# Shaping a nanobody against a DUF3553 protein

The target is a DUF3553 domain-containing protein from Pseudomonadota, possibly a single domain of it. The site combines strands, neighbouring loops and a short helix.

Target: MAVTSRKIAPGAKPKVTRPKKVAAAPAEVEYVSPFSVGTRVTHASFGDGEIAEITKNQLAIRFDNAGSKVILDSFVTRQRS

Starting nanobody: QVQLQESGGGLVQAGGSLRLSCAASGTISSIDPMGWYRQAPGKEREFVATIDYRGIANYADSVKGRFTISRDNAKNTVYLQMNSLKPEDTAVYYCAVDRHGLIGWNDDYTYWGQGTQVTVSS

Structure prediction before any mutation:
């Protein structure tokens, strides 16, 4: 009775199928803005402007008559056409 | 008018923790965001963290991973949990709230607390 202890030959590996997770931001990416860069918006005090950058809930807005400011997205509405 | 009362500052050893609180009172129906700023001697006041009514937080790079901002909307109170404190965190910490949704220091409509001293000894 031969006791067989076999070493697996080099290069004979099971296929490892591991989907690489898309490199999403770490766990702090929990908010998706309802706005897009380039959208025109209105603020009750600062008037109309255009979104230049979005970071989570914060909008960098170039206002037509109030300069550039960073505003919470809950404080603006889309400008009416 | 909004009144702000900070508390929770003090002296702590490096590596230690502190929790700051800031309660808002007065005309509070439109307060958003709430946040924390700090000023060390001889330096300009700098942003630390903000949180909106929905709980969405933003942090300065220098404190991310060490500080956590939270708020209790029923109490109109914002907190700053400061862990792994370093000597460079030594500053007067100011609570700030805004009524226009404006993020940042230099809005004429931002309300500021009187500040609470945090000192981190090495």
């Amino acid at each position: 009775m031969a006791v067989t202890s076999r070493k697996i030959a080099p290069g004979a590996k099971p296929k490892v199928t591991r989907p690489k997770k898309v490199a999403a931001a770490p766990a702090e990416v929990e908010y998706v803005s309802p706005f897009s860069v380039g959208t025109r918006v209105t603020h009750a005090s600062f008037g109309d402007g255009e979104i230049a950058e979005i970071t989570k809930n914060q909008l960098a807005i170039r206002f037509d008559n109030a300069g550039s400011k960073v505003i919470l997205d809950s404080f603006v509405t889309r400008q009416r056409s | 008018q909004v009144q702000l009362q900070e508390s929770g500052g003090g002296l702590v050893q490096a590596g230690g923790s502190l929790r700051l609180s800031c309660a808002a009172s007065g005309t509070i129906s439109s307060i958003d965001p709430m946040g924390w700023y700090r000023q060390a001697p001889g330096k300009e006041r700098e942003f630390v963290a903000t949180i909106d009514y929905r709980g969405i937080a933003n942090y300065a790079d220098s404190v991310k991973g060490r500080f956590t901002i939270s708020r209790d909307n029923a109490k109109n109170t914002v907190y700053l949990q400061m862990n792994s404190l370093k000597p460079e965190d030594t500053a007067v910490y100011y609570c700030a709230v805004d009524r226009h949704g404006l993020i940042g220091w230099n809005d004429d409509y931002t309300y500021w607390g009187q500040g609470t001293q945090v000192t981190v000894s090495s």

All structures and outcomes here are computed, not measured, and real binding may differ. Numbering is sequential along each chain, without an antibody scheme. Residues belong to the binder unless marked as the target's.

## CDR3 and CDR1 along the strand and helix

Problem: Gly101 and Ile103 hydrogen-bond, backbone to backbone, with target Leu72 and Val70 respectively. Ile103 also rests against target Gln58, Val70 and Leu72. Is predicted binding preserved, improved or reduced following Gly101 to Asn and Ile103 to Thr?

Solution: Greatly reduced, so the starting design remains the current lead. No reliable binding arrangement emerges. Either mutation could disturb the backbone pairing.

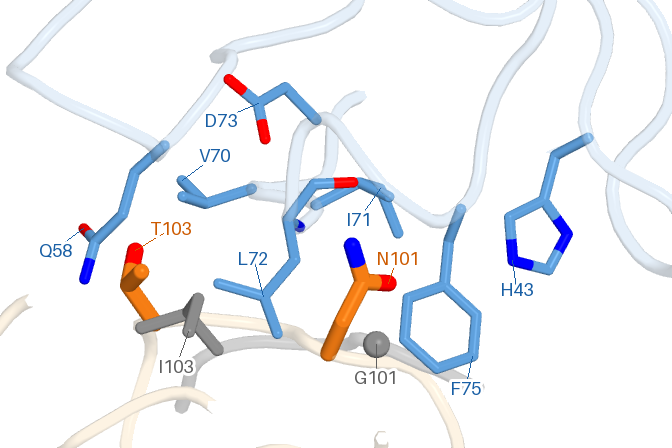
Gly101 to Asn and Ile103 to Thr, overlaid on the earlier pose near target Val70 and Leu72, with old side chains gray, new ones orange and target residues blue. Only one of the repeated predictions is pictured each time, with dashes for its possible hydrogen bonds; some don't hold up in repeat predictions, and the text doesn't count them.

Problem: Ile31 has no steady contact, Arg99 grazes target Phe75, and His100 hydrogen-bonds with target His43 and Ser45. Do Ile31 to Arg, Arg99 to Lys and His100 to Asn compromise predicted binding?

Solution: No, they improve it, and this design becomes the current lead. Asn100 keeps the hydrogen bonds and adds contact with target Phe46, while Arg31 and Lys99 only brush target Phe75. The binder shifts, bringing Pro33 against that ring and taking Asp32 off the target. The compact amide may fit better, but this design cannot separate the three mutations.

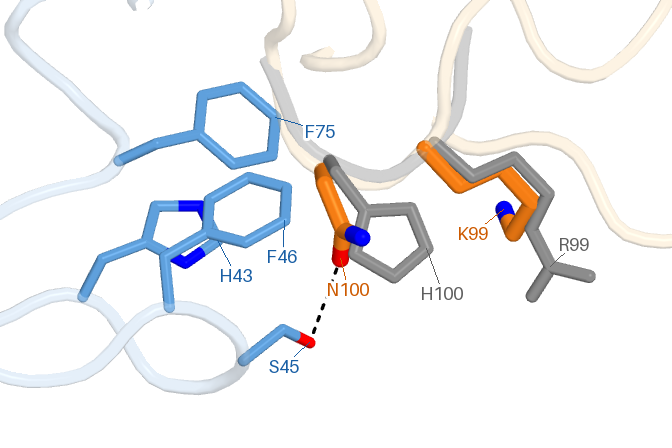
His100 to Asn and Arg99 to Lys, with target His43, Ser45, Phe46 and Phe75.

Problem: Pro33 lies against target Leu72 and Phe75. What is your best estimate: does Pro33 to Arg strengthen, weaken or preserve binding?

Solution: It weakens it sharply, by the computed estimate. Arg33 reaches target Leu72 but not Phe75, and in the shifted pose Tyr109 replaces Asn100 against target Phe46. A small, rigid ring probably suits this hydrophobic patch better than a long, charged chain.

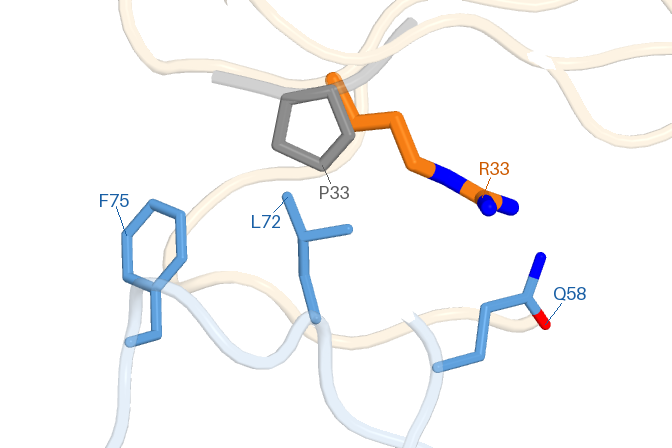
Pro33 to Arg, with target Gln58, Leu72 and Phe75.

Problem: Leu102 sits against target Lys69 and Ile71. Suppose Leu102 to Tyr were present. Would the predicted binder be a poorer one?

Solution: No, about as good, and the current lead keeps leucine. Tyr102 touches the same residues despite a shift in pose, suggesting room for either bulky side chain.

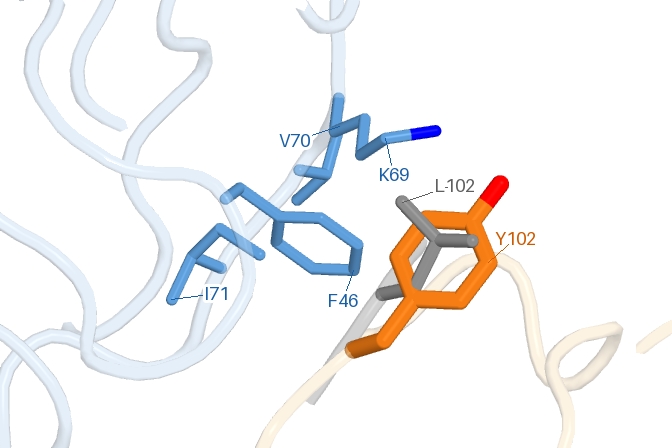
Leu102 to Tyr, with target Lys69 and Ile71.

Problem: Gly101 pairs with the backbone of target Leu72. Compared with the current lead, does Gly101 to Asn alone improve predicted binding?

Solution: No, it declines steeply, and the binder cannot be placed with confidence. This mutation is damaging even with Ile103 intact, probably because the close backbone approach leaves no space for a side chain.

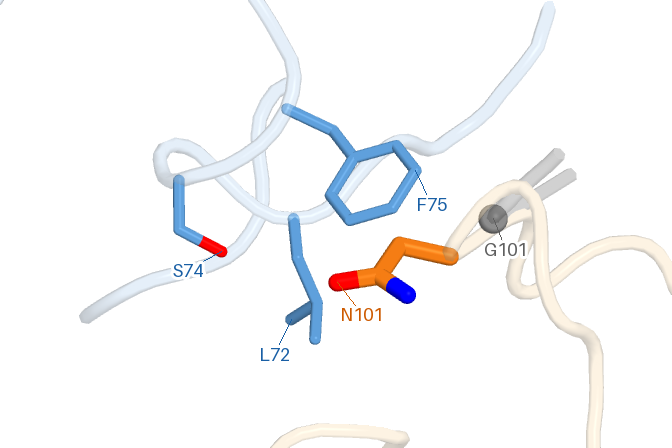
Gly101 to Asn, with target Leu72, Ser74 and Phe75.

Problem: Is predicted binding preserved, improved or reduced following Gly101 to Asp, at the same contact with target Leu72?

Solution: Greatly reduced, again without a dependable pose. Acid and neutral amide fare alike, which points to crowding or backbone geometry more than charge.

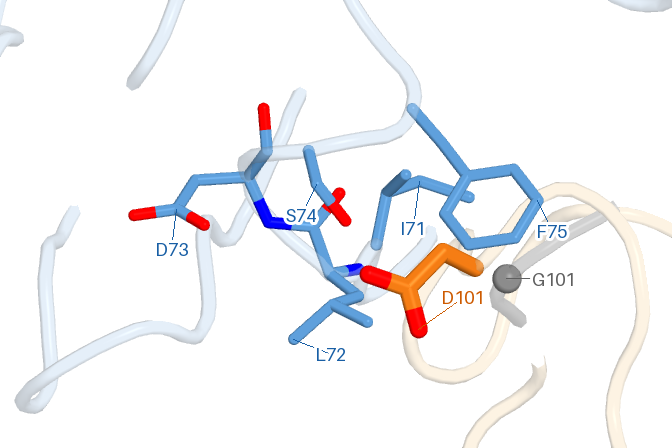
Gly101 to Asp, overlaid on the earlier pose near target Leu72 and Asp73.

Problem: Trp105 leans on target Val70, while Gly101 bonds with target Leu72. Do Gly101 to Gln and Trp105 to Tyr compromise predicted binding?

Solution: Yes, severely, and no convincing complex forms. Losing glycine could account for this, so the effect of Tyr105 is unknown.

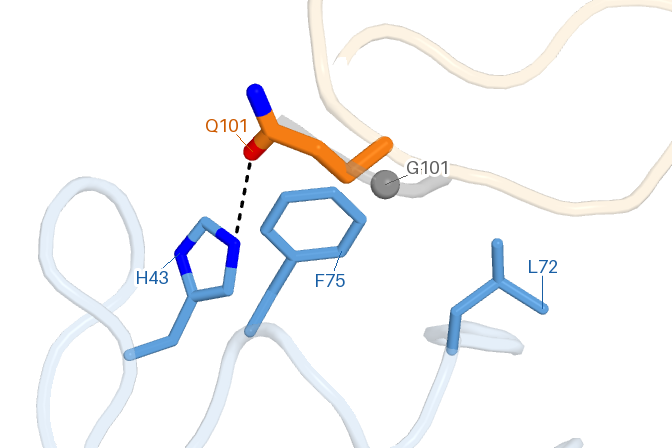
Gly101 to Gln, with target His43, Leu72 and Phe75.

## The flank and centre of CDR3

Problem: Asp107 has no lasting contact with the target. Would you estimate that Asp107 to Gly strengthens, weakens or preserves binding?

Solution: It strengthens it, by this prediction, and Gly107 joins the current lead. It makes no steady contact either. As the pose shifts, Asn58 loses its packing with target Gln58, and Asn100 with target Phe46. The contacts do not explain the gain, though glycine may let the loop relax.

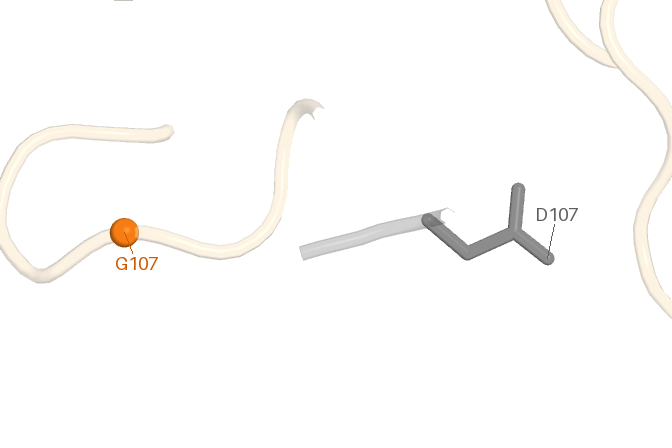
Asp107 to Gly, with the old binder overlaid on the new pose and no target residue close enough to draw.

Problem: Pro33 touches target Leu72 and Phe75, and Gly101 bonds with that leucine's backbone. Suppose Pro33 to Lys and Gly101 to Ser were present. Would you expect a poorer binder?

Solution: Yes, a far poorer one is predicted, with no trustworthy placement. Even serine may be too large at position 101, but a long, charged side chain at 33 is also suspect.

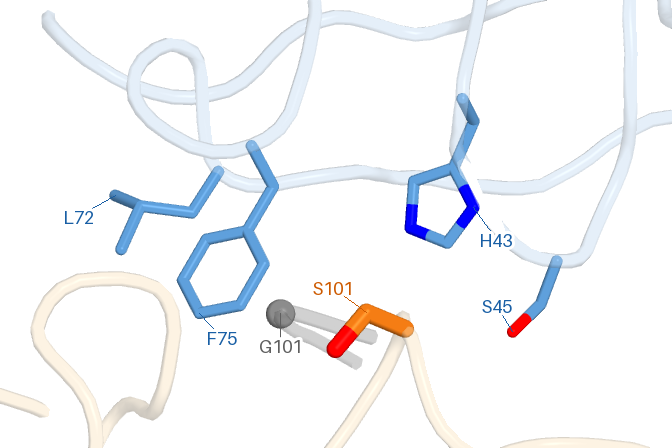
Gly101 to Ser, overlaid on the earlier pose near target Leu72 and Phe75.

Problem: In the current lead, neither Trp105 nor Thr110 touches the target consistently. Does the version with Trp105 to Phe and Thr110 to Ser have improved predicted binding?

Solution: Yes, it improves, and both mutations are carried forward. Neither new residue makes steady contact, but Thr50 gains a hydrogen bond to target Gln58. The benefit is probably indirect and could come from either smaller side chain.

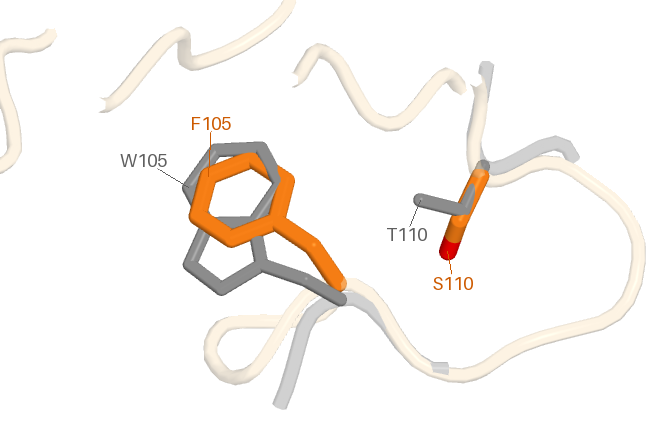
Trp105 to Phe and Thr110 to Ser, with no target residue near enough to show.

## CDR2 and the target's loops

Problem: Asp52 hydrogen-bonds to target Asn57 and touches target Leu72, while Ile56 lies against target Tyr31 and Asn57. Is predicted binding preserved, improved or reduced following Asp52 to Phe and Ile56 to Met?

Solution: Greatly reduced, leaving the pose uncertain. Phenylalanine cannot supply aspartate's hydrogen bond and may crowd the site, although methionine could share the blame.

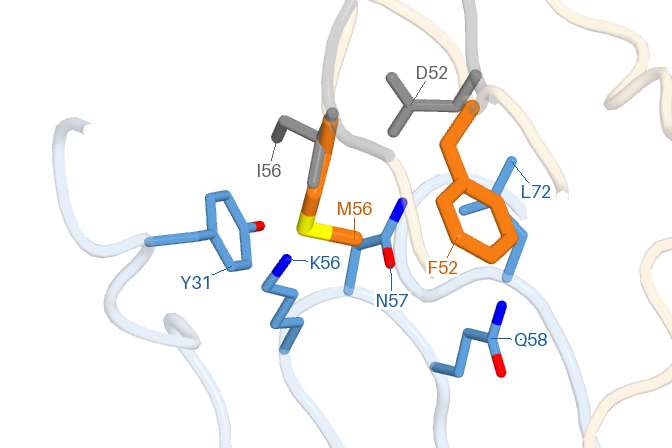
Asp52 to Phe and Ile56 to Met, overlaid on the earlier pose near target Tyr31, Asn57 and Leu72.

## Side chains around the backbone pairing

Problem: Asn100 nestles against target His43, with a backbone hydrogen bond there and another bond to target Ser45. Does the reversion Asn100 to His compromise predicted binding?

Solution: Yes, it does, so asparagine stays. His100 keeps the contacts with target His43 but loses the bond to target Ser45. Histidine makes that bond in the starting design, so asparagine's advantage may lie in its fit to the present pose.

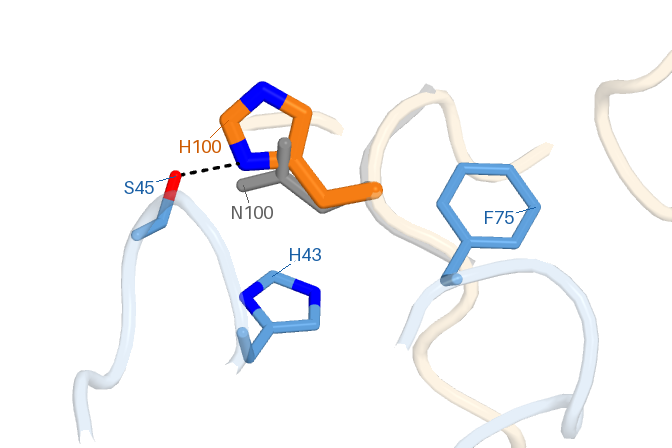
Asn100 to His near target His43 and Ser45, with the old binder overlaid on the new pose.

Problem: Ile103 contacts target Gln58 and Val70 and pairs with the valine's backbone. By your best estimate, does Ile103 to Asp strengthen, weaken or preserve binding?

Solution: It weakens it, as modelled. Asp103 keeps its contacts with target Val70 and hydrogen-bonds to target Gln58, but Thr50 loses its own bond to that glutamine. Trading partners probably fails to repay the cost of putting a charge against valine.

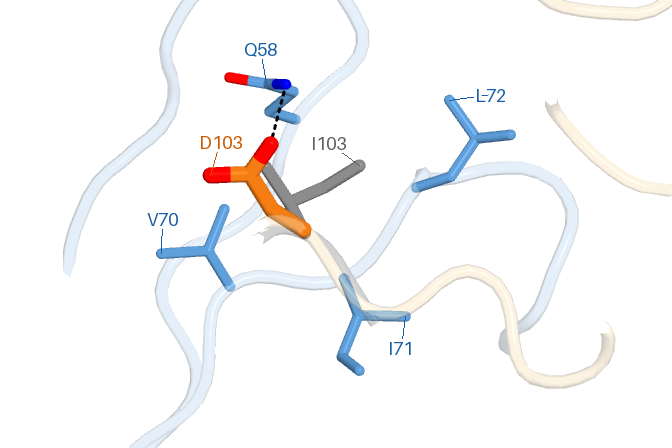
Ile103 to Asp, with target Gln58 and Val70.

Problem: Pro33 covers target Leu72 and Phe75, and Asn100 engages target His43 and Ser45. Suppose Pro33 to Val and Asn100 to Asp were present. Would this become a poorer binder?

Solution: Yes, a poorer one in the prediction. Val33 touches only target Leu72, and Asp100 retains only the backbone bond to target His43. New contacts, including Arg31 with target Ser74 and Phe75, apparently do not compensate. Either mutation may be responsible.

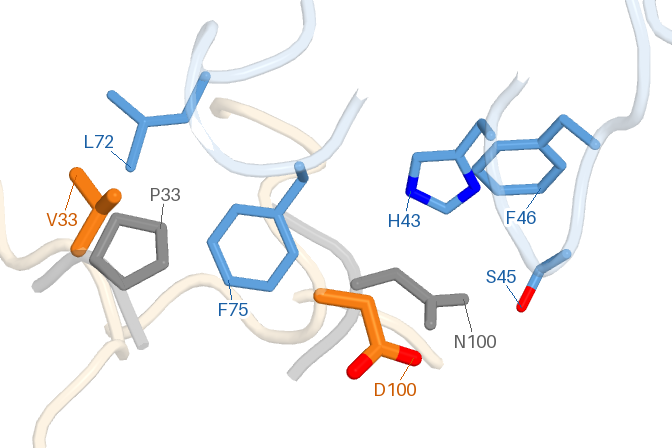
Pro33 to Val and Asn100 to Asp, with target His43, Ser45, Leu72 and Phe75.

Problem: Ile56 meets target Tyr31 and Asn57, Asn100 meets target His43 and Ser45, and Ile103 meets target Gln58 and Val70. Compared with the current lead, do Ile56 to Leu, Asn100 to Leu and Ile103 to Leu improve predicted binding?

Solution: No, it declines greatly. Leu56 and Leu103 keep their partners, while Leu100 presses against target His43, Ser45 and Phe46 without hydrogen-bonding to the serine. Asn58 replaces Thr50 in bonding to target Gln58, and Asp52 leaves target Leu72. Covering a hydroxyl with a nonpolar group may be costly, though the altered branching at 56 and 103 could also matter.

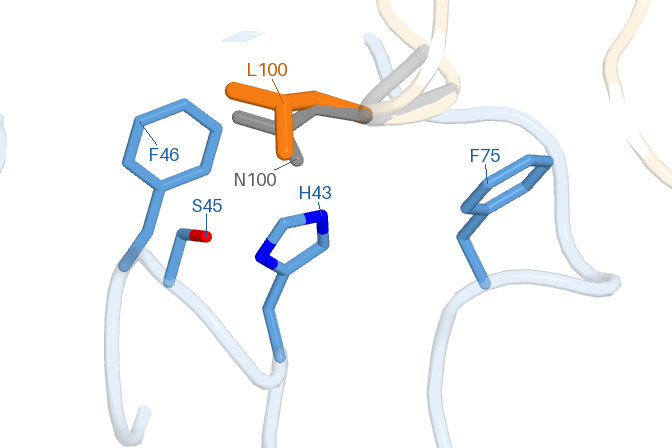
Asn100 to Leu, with target His43, Ser45 and Phe46.

Problem: Lys99 only skims target Phe75. Is predicted binding preserved, improved or reduced following Lys99 to Glu?

Solution: Greatly reduced. Glu99 makes the same glancing contact, and the shifted pose even brings Asn100 and Leu102 against target Phe46, and Ile103 against target Leu72. These contacts do not explain the loss. Reversing the charge may alter the loop's shape or its electrostatics.

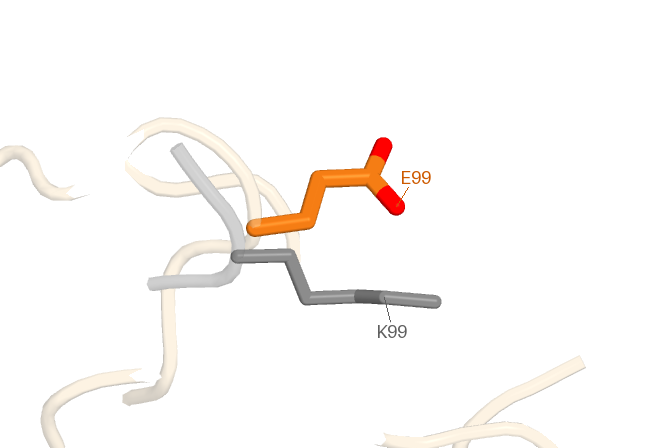
Lys99 to Glu, with no target residue close enough to appear.

## The whole interface

The best design carries Ile31 to Arg, Arg99 to Lys, His100 to Asn, Trp105 to Phe, Asp107 to Gly and Thr110 to Ser. Its modelled interface is confident, and it is predicted to bind far better than the start.

Final nanobody: QVQLQESGGGLVQAGGSLRLSCAASGTISSRDPMGWYRQAPGKEREFVATIDYRGIANYADSVKGRFTISRDNAKNTVYLQMNSLKPEDTAVYYCAVDKNGLIGFNGDYSYWGQGTQVTVSS

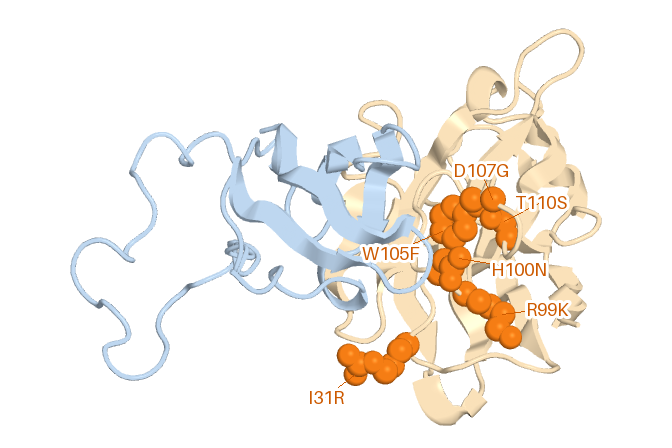
The final complex, with the target pale blue, the binder pale orange and side chains that differ from the start as orange spheres.

What does this target want? The predictions favor a CDR3 that pairs its backbone with target Val70 and Leu72. That means glycine at 101, a bulky leucine or tyrosine at 102, and hydrophobic isoleucine at 103. Beside them, they favor a neutral, polar Asn100 for target His43 and Ser45, and a compact Pro33 against target Leu72 and Phe75.

In the modelled CDR2, Asp52 and Asn58 hydrogen-bond to target Asn57, and Thr50 to target Gln58. Ile56 and Arg54 rest on target Tyr31, and Arg54 forms a salt bridge with target Asp73. None of these positions is tested alone.

The predictions disfavor replacing Gly101, putting arginine at 33, or placing an acid at 99 or 103. They favor preserving the central contacts while trimming side chains on the flank of CDR3, where a mutation can help without touching the target.